# Nanobody mutations against enamine/imine deaminase

The target, enamine/imine deaminase: MSIERLETGARMSRIVKHNGTVYLCGQVCSDAEQNITEQTQTMLNKVEALLEQAGSSKKHMLSATIYVKSMEYFADMNAVWDAWVPEGYAPARACVEAKMARDALLVEISVVAALK

The starting nanobody, numbered sequentially rather than by an antibody scheme: QVQLQESGGGLVQAGGSLRLSCAASGRTDDINSIAWFRQTPGKEREFVAAIIFRTGNTLYADSVKGRLTISRGNAKNTVSLQMNVLKPDDTAVYYCAATLLGSDVRFPYWGQGTQVTVSS

The two are predicted to dock like this:
Amino acid sequence: MSIERLETGARMSRIVKHNGTVYLCGQVCSDAEQNITEQTQTMLNKVEALLEQAGSSKKHMLSATIYVKSMEYFADMNAVWDAWVPEGYAPARACVEAKMARDALLVEISVVAALK
Amino acid sequence: QVQLQESGGGLVQAGGSLRLSCAASGRTDDINSIAWFRQTPGKEREFVAAIIFRTGNTLYADSVKGRLTISRGNAKNTVSLQMNVLKPDDTAVYYCAATLLGSDVRFPYWGQGTQVTVSS
């Protein structure tokens, strides 16, 4: 019933929990100088870590929206995603092209998940 | 259709090395990536490494980083997995798998697997 916010800064909370649902702030890579494969891998590592901290997991994702800087990155991003997603537990997913907040960012993800 | 065949498995002592190979045949022009997975009895299949065909970019599971190297093999449509500093925990059946450009199916094509056994 109540809203729980974790790691709350001035602009956003990294985790918001309400009614058994977990909302993560947008996640990007650890190092924007990485290629698309590495940016996607480090981004998903961060998603997984935040989900575990929230009492969730990558098997409990409900929705994932992936933003790519250009559709030229789509196949490479998917290779990483396909390796990372547990068999049988893929979330409802969309992937779209979007202009990123910084030019070096190639991919971002927004995740909603259920608690374990 | 794509057919995948693994080779190079076997028995090796801890600290040793093996080189696995995955040969793809059939409709190979549409392959987006080839990945290696491994599985021990009673556990879910685990991602090991992948190579993206168009870019050559590689990715690795954290558990194998620095020890395993995926690359294109010498023969056309062949992918190699060099496995160094092997540990008993690396014992598993290793499968190669392929995904296609534009496919909604995650990994529609799998090899039959090759056994790797690392003794202490």
């Amino acid at each position: 019933m109540s809203i729980e916010r974790l790691e709350t800064g001035a602009r956003m909370s990294r985790i918001v929990k309400h009614n058994g649902t977990v909302y993560l702030c947008g996640q990007v890579c650890s190092d924007a100088e990485q290629n698309i494969t590495e940016q996607t891998q480090t981004m998903l590592n961060k998603v997984e870590a935040l989900l575990e901290q929230a009492g969730s997991s990558k098997k409990h994702m409900l929705s994932a929206t992936i933003y790519v800087k250009s559709m030229e990155y789509f196949a490479d991003m998917n290779a990483v995603w396909d390796a990372w997603v547990p068999e049988g537990y893929a979330p409802a997913r969309a992937c779209v092209e979007a202009k990123m907040a910084r030019d070096a960012l190639l991919v971002e993800i927004s995740v909603v998940a259920a608690l374990k | 259709q794509v057919q995948l065949q693994e080779s190079g498995g076997g028995l090796v002592q801890a600290g040793g090395s093996l080189r696995l190979s995955c040969a793809a045949s059939g409709r190979t022009d549409d392959i987006n990536s080839i990945a290696w997975f491994r599985q021990t009895p009673g556990k879910e299949r685990e991602f090991v490494a992948a190579i993206i065909f168009r870019t050559g970019n590689t990715l690795y599971a954290d558990s194998v980083k620095g020890r395993l190297t995926i690359s294109r093999g010498n023969a056309k449509n062949t992918v190699s997995l060099q496995m160094n500093v092997l540990k008993p925990d690396d014992t598993a059946v290793y499968y190669c798998a392929a995904t296609l450009l534009g496919s909604d199916v995650r990994f529609p094509y799998w090899g039959q697997g090759t056994q790797v056994t690392v003794s202490s």

All structures and binding outcomes here come from computation, not experiment.

1. N57A/L59W/F107Y underperforms the starting design in silico by a wide margin. In the starting complex, N57 of CDR2 hydrogen-bonds to target T37, L59 lies against target T37 and V80, and F107 of CDR3 rests on target D82. Alanine cannot make that side-chain bond, but the variant has no reliable placement on the target, and the three mutations cannot be judged separately.

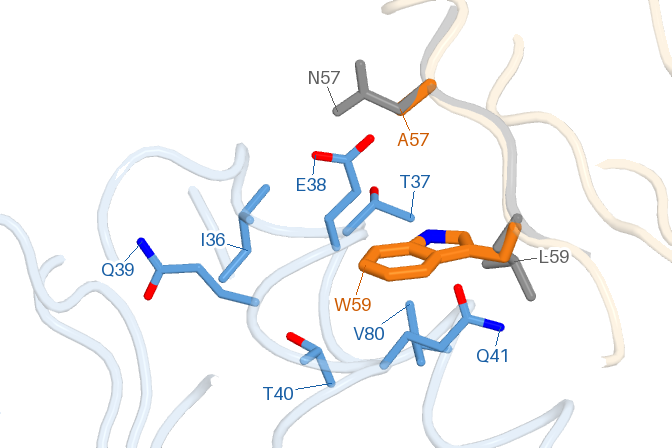
L59W and N57A overlaid on the earlier pose, with old side chains in gray, new ones in orange, and target residues including T37, Q41 and V80 in blue. Dashes in these pictures mark polar contacts in a single prediction; only those that persist from model to model count as bonds in the text.

2. S33R/L59F also underperforms badly. Binder S33, in CDR1, only grazes target A79, so a long, charged arginine may be hard to accommodate there. Phenylalanine keeps position 59 hydrophobic while changing the shape offered to target T37 and V80. The modelled complex is too uncertain to show which matters.

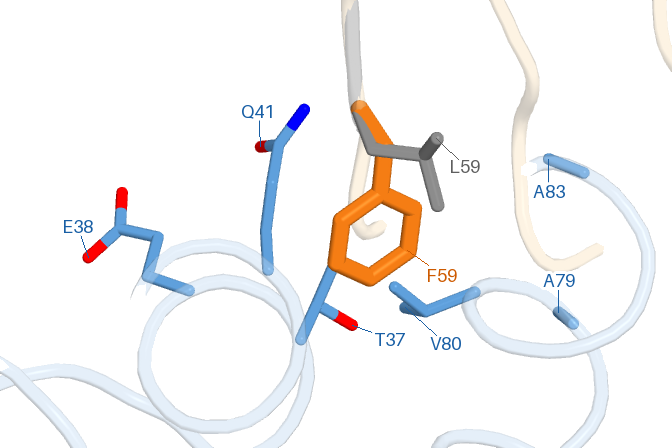
L59F superimposed on the earlier pose, near target T37, Q41, A79 and V80.

3. With N57S/T99S/L100V, the nanobody greatly underperforms the start and finds no convincing pose. Each mutation trims a side chain. Binder T99 only brushes target D82 and L100 has no lasting contact, so shortening N57 beside target T37 is the most direct change to the interface, though not demonstrably the cause.

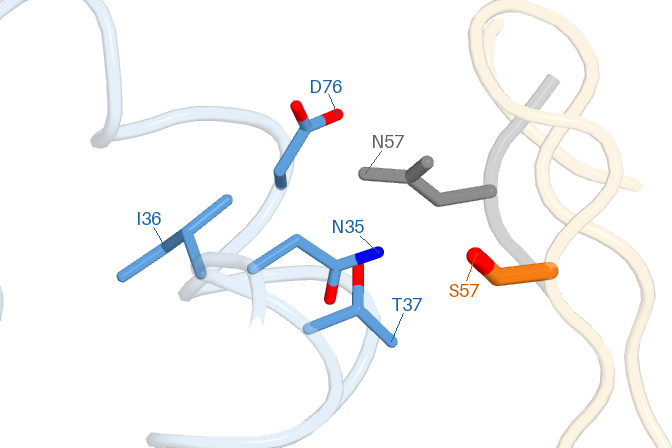
N57S beside target N35, I36, T37 and D76.

4. R54Y/T55K/L101Y underperforms heavily in silico. All three binder positions start at the fringe, with R54 near target E72 and A75, T55 near target D76, and L101 near target A75. The mutations shift a positive charge along CDR2 and add aromatic bulk, but such light contacts do not explain why the predicted docking becomes unreliable.

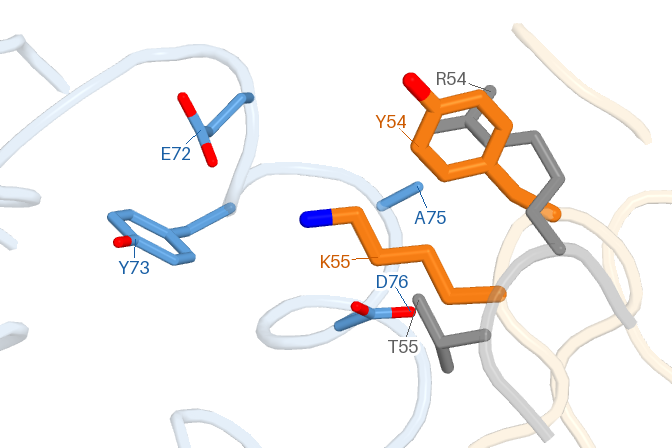
R54Y and T55K near target E72, Y73, A75 and D76.

5. The combination R54G/T99K/R106K strongly underperforms the start. Binder R106 lies against target D82 and hydrogen-bonds to the backbone of target D82 and V85, while R54 and T99 make only glancing contact. Lysine at 99 might look like a partner for the acidic target D82, but no trustworthy complex emerges to support that pairing.

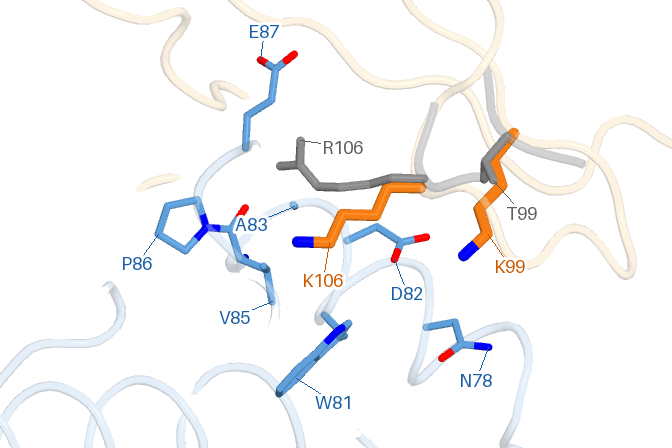
R106K and T99K overlaid on the earlier pose, with target N78, D82, V85 and E87.

6. N32F/N57Y underperforms by a large margin, leaving the start as the working design. Binder N32 hydrogen-bonds to the backbone of target A75, as N57 does to target T37. Both compact amides become large rings, which probably cannot reproduce those short-range polar interactions, although the new arrangement is unresolved.

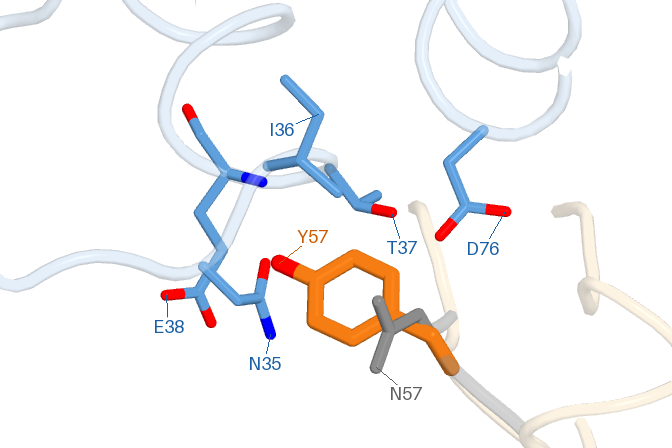
N57Y placed on the earlier pose, near target N35, T37 and D76.

7. G56N/T99H/F107Y outperforms the start in silico and becomes the working design. Where threonine only brushed target D82, H99 hydrogen-bonds to it and fits against target N78, A79 and D82. Y107 keeps the contact with target D82 and extends to A83, and binder N57 gains a hydrogen bond to target N35. Rings with polar groups plausibly suit this helix, where small alanines leave room beside an aspartate. Binder position 56 makes no steady contact before or after, but the credit belongs to the mutations as a set.

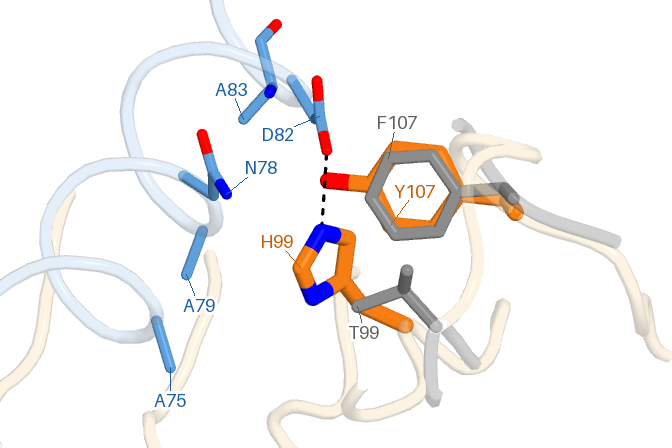
T99H and F107Y against target N78, A79, D82 and A83.

8. T55D/R106N sharply underperforms the new working design, with no dependable pose. Binder T55 sits at the edge of target D76, so aspartate there could bring like charges together. Asparagine also removes the arginine that reaches the backbone of target D82 and V85, but this pairing cannot show whether that costs anything.

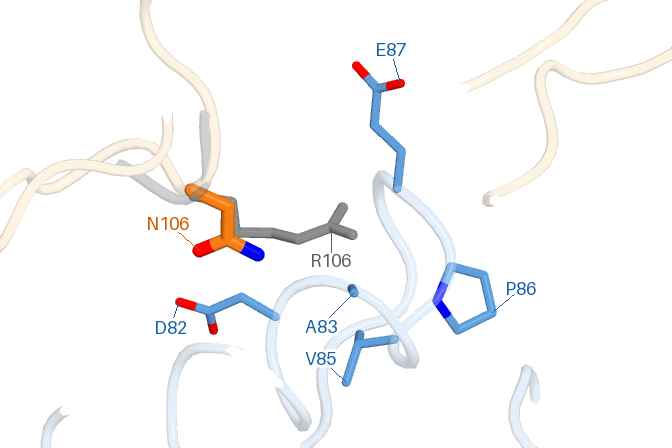
R106N near target D82, V85 and E87.

9. For T58Y/L59Y/Y107E, the result is severe underperformance in silico. The Y107 ring covers target D82 and A83, and glutamate would replace that surface with a negative charge beside the aspartate. Binder T58 scarcely meets target T37, while L59 contacts target T37 and V80. Without a credible complex, the effect of the new tyrosines stays unknown.

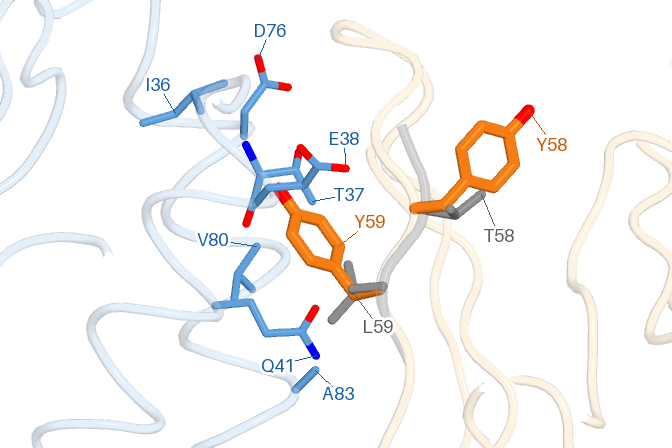
L59Y and T58Y superimposed on the earlier pose, around target T37, Q41 and V80.

10. N32F/H99N/R106L greatly underperforms the working design. Each replaced residue is a hydrogen-bonding partner: N32 for the backbone of target A75, H99 for target D82, and R106 for the backbone of target D82 and V85. Disturbing them together may be why the variant cannot be placed with confidence.

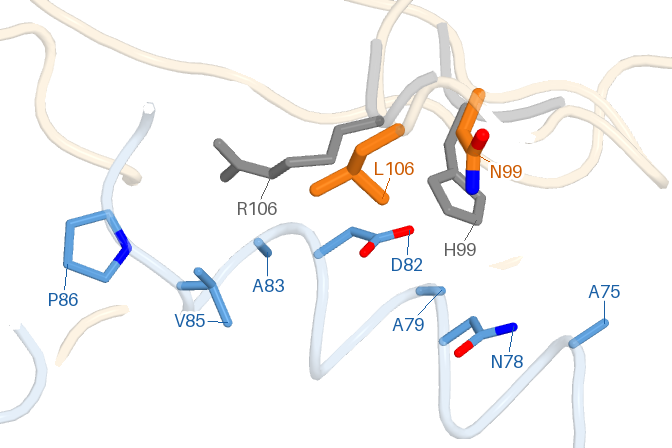
R106L and H99N overlaid on the earlier pose, with target N78, A79, D82 and V85.

11. T58Q/L59N/Y107M underperforms by a long way and yields no settled binding mode. Asparagine puts a polar amide where leucine meets target V80 and T37, and methionine gives up the flat ring over target D82 and A83. Poorer packing is a reasonable inference, while binder T58 has little contact to lose.

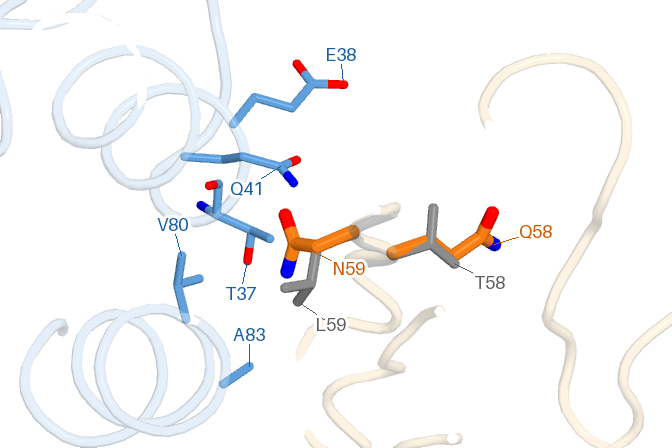
L59N and T58Q placed on the earlier pose, near target T37, Q41 and V80.

12. The variant D30S/N57I/H99S underperforms drastically in silico. Binder D30 has no persistent partner, but N57 hydrogen-bonds to target N35 and T37, which an isoleucine side chain cannot do. Serine is probably too small to span target N78, A79 and D82 as H99 does. Both arguments rest on the old contacts, since the new pose is uncertain.

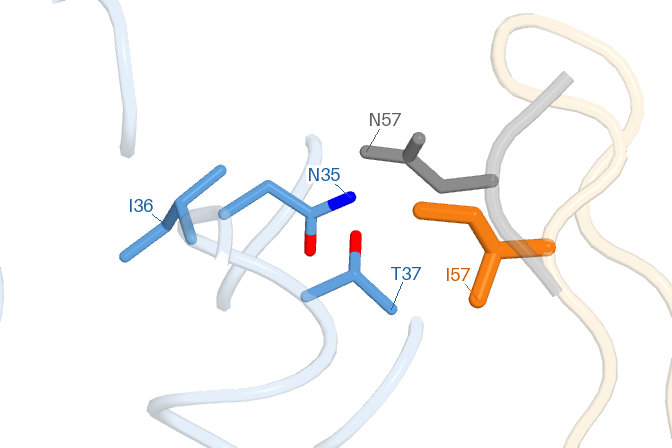
N57I beside target N35, I36 and T37.

13. L59W/G102D outperforms the working design, and both mutations are carried forward. Tryptophan keeps leucine's contacts with target T37 and V80 and adds Q41 and A79, so its broad ring bridges two target helices. Binder position 102 has no steady contact as either residue, though neighbouring L101 now settles against target A75 and N78. The wider packing of W59 is an attractive explanation, but D102 may contribute through the loop. Evidently the poor outcome of trial 1, which included W59 and Y107, does not rule out either residue.

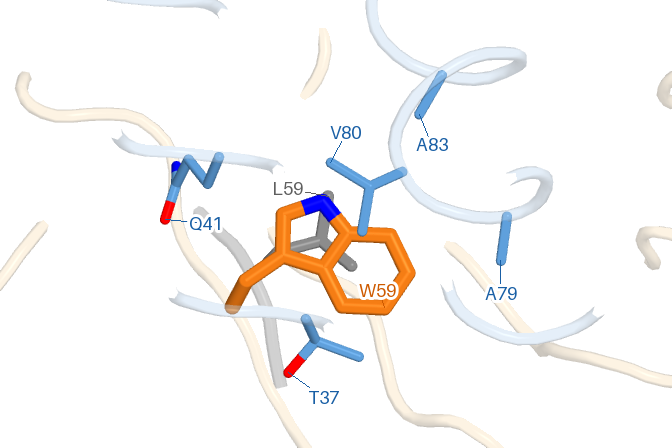
L59W among target T37, Q41, A79, V80 and A83.

14. S33T/T55S/W59L underperforms this design by a wide margin, and its docking is unreliable. Returning to leucine presumably gives up the reach to target Q41 and A79. Yet earlier designs dock with leucine, so the small changes at binder S33 and T55, which skim target A79 and D76 respectively, may also matter.

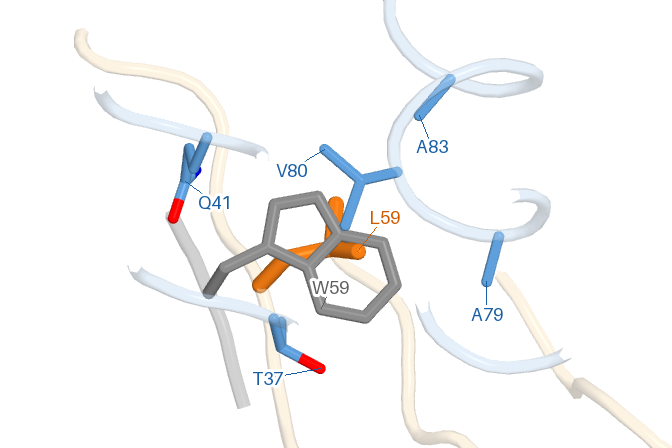
W59L with target T37, Q41, A79 and V80.

15. With I52Y/R106N/Y107I, the design underperforms heavily in silico. Binder I52 sits against target T37 and D76, where tyrosine may be too bulky, and isoleucine at 107 removes the ring from target D82 and A83. Also replaced is R106, which by now forms a salt bridge with target E87 alongside its backbone hydrogen bonds. No clear pose is available to separate these effects.

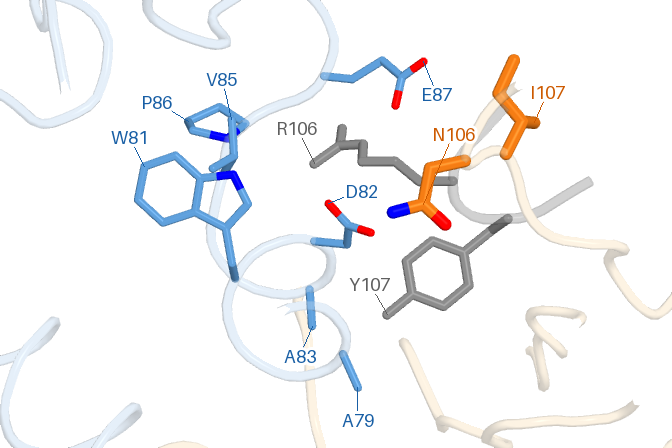
R106N and Y107I superimposed on the earlier pose, near target D82, A83, V85 and E87.

16. R106G, on its own, outperforms the working design in silico and is kept. Glycine only grazes target D82, giving up the hydrogen bonds and packing at target D82 and V85 and the salt bridge to E87. Binder L101 also loses its packing against target A75 and N78. In exchange, Y107 hydrogen-bonds to the backbone of target A79, framework F37 meets target A83, and N57 rests against target N35. Removing the long side chain, or freeing the backbone, may let the nanobody seat better on the helices. Whatever the mechanism, a residue with persuasive contacts proves dispensable in the prediction.

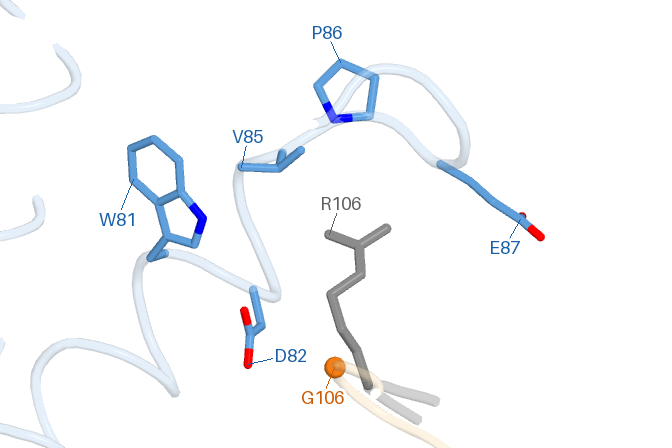
R106G near target W81, D82, V85 and E87.

17. W59F/H99N underperforms the working design, plainly but not drastically. F59 still touches target T37, Q41 and V80, trading A79 for A83. N99 retains a hydrogen bond to target D82 but loses histidine's packing against target N78, A79 and D82. Meanwhile binder N57 gains a hydrogen bond to target T37 and loses its packing on target N35. The larger rings seem to provide coverage that hydrogen bonds do not replace, though the two mutations are not tested apart.

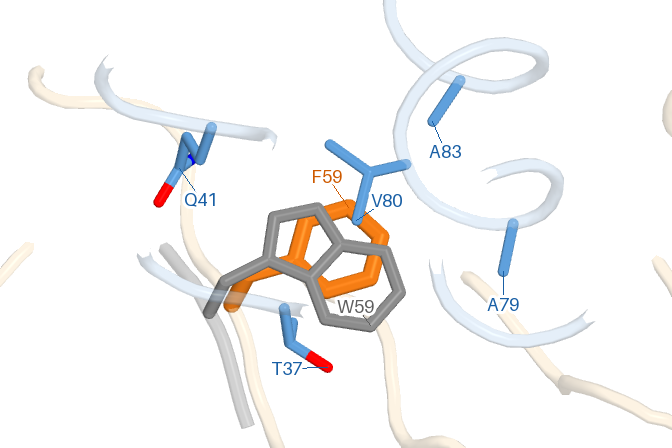
W59F against target T37, Q41, A79, V80 and A83.

18. T55A/L101P/Y107E underperforms severely, with no believable complex. As in trial 9, glutamate would face target D82, and here it also displaces the tyrosine that bonds to the backbone of target A79. Binder T55 and L101 touch the target only lightly, although proline could reshape CDR3.

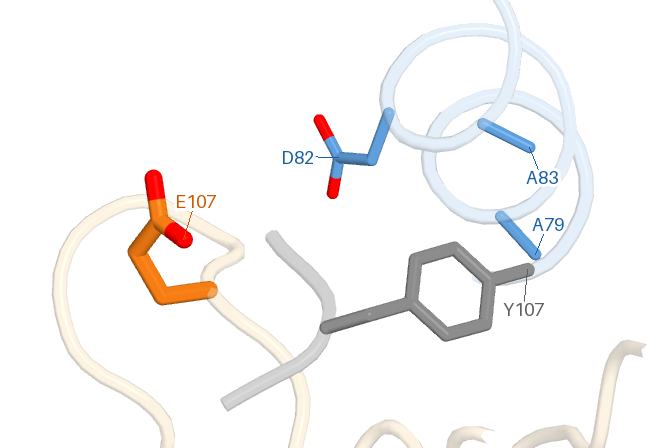
Y107E overlaid on the earlier pose, beside target A79, D82 and A83.

19. N32Q/S33G/Y107D greatly underperforms in silico, so the working design stands. Aspartate again substitutes an acid for the ring next to target D82. Glutamine lengthens the amide that bonds to the backbone of target A75, and glycine may loosen CDR1. Any of these could contribute, and the pose is too doubtful to decide among them.

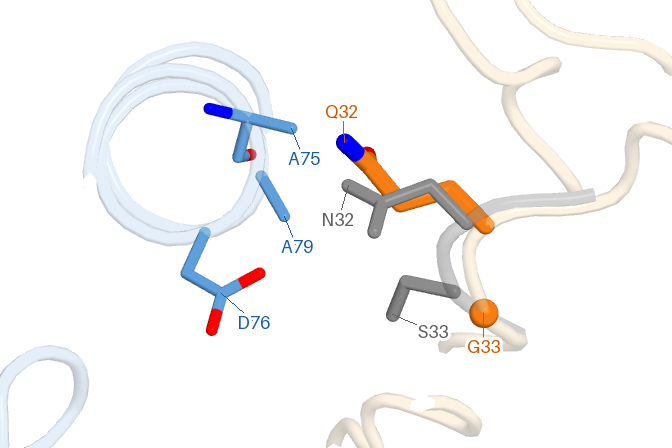
N32Q and S33G placed on the earlier pose, near target A75, D76 and A79.

The best design is the one from trial 16, carrying G56N/L59W/T99H/G102D/R106G/F107Y. It far outperforms the start in silico, and its interface is predicted with confidence.

Its sequence: QVQLQESGGGLVQAGGSLRLSCAASGRTDDINSIAWFRQTPGKEREFVAAIIFRTNNTWYADSVKGRLTISRGNAKNTVSLQMNVLKPDDTAVYYCAAHLLDSDVGYPYWGQGTQVTVSS

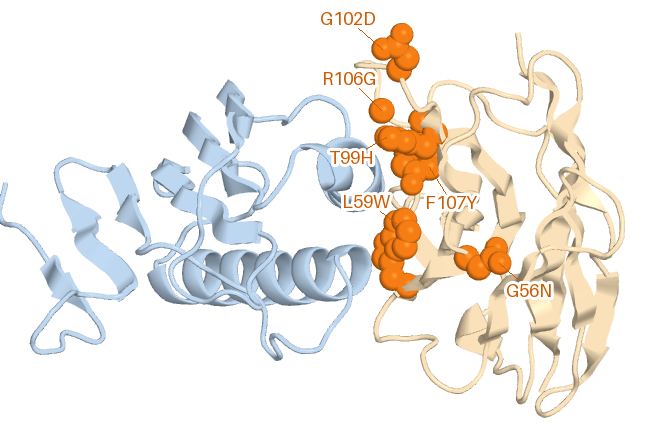
The final complex, with the target in pale blue, the binder in pale orange and side chains that differ from the start as orange spheres.

The predictions favor a binder that covers two target helices, one bearing T37 and Q41 and the other running through A75 to A83. Rings appear central: tryptophan at binder 59 spans the helices, histidine at 99 combines packing with a hydrogen bond to target D82, and tyrosine at 107 covers target D82 and A83 while bonding to the backbone of A79. Each arrives alongside other mutations, so its individual share is inferred. Only the preference for glycine over arginine at 106 is isolated, and binder N56 and D102 come along without a steady contact.

Around this centre, the favored design keeps compact amides at binder 32 and 57, bonding to the backbone of target A75 and to target N35 respectively. Binder I52 lies against target T37 and D76, and R54 forms a salt bridge with that aspartate. The framework takes part too, with F37 and F47 against target A83, E44 paired with target K59, and the Y60 backbone bonded to target Q41.

The predictions disfavor combinations that put an acidic or non-aromatic residue at binder 107, shrink the rings at 59 and 99, or replace the asparagines at 32 and 57. These warnings all come from grouped mutations. Overall, they point toward broad packing on the helices, supported by well-placed hydrogen bonds, over a long charged reach to the target loop around V85 and E87.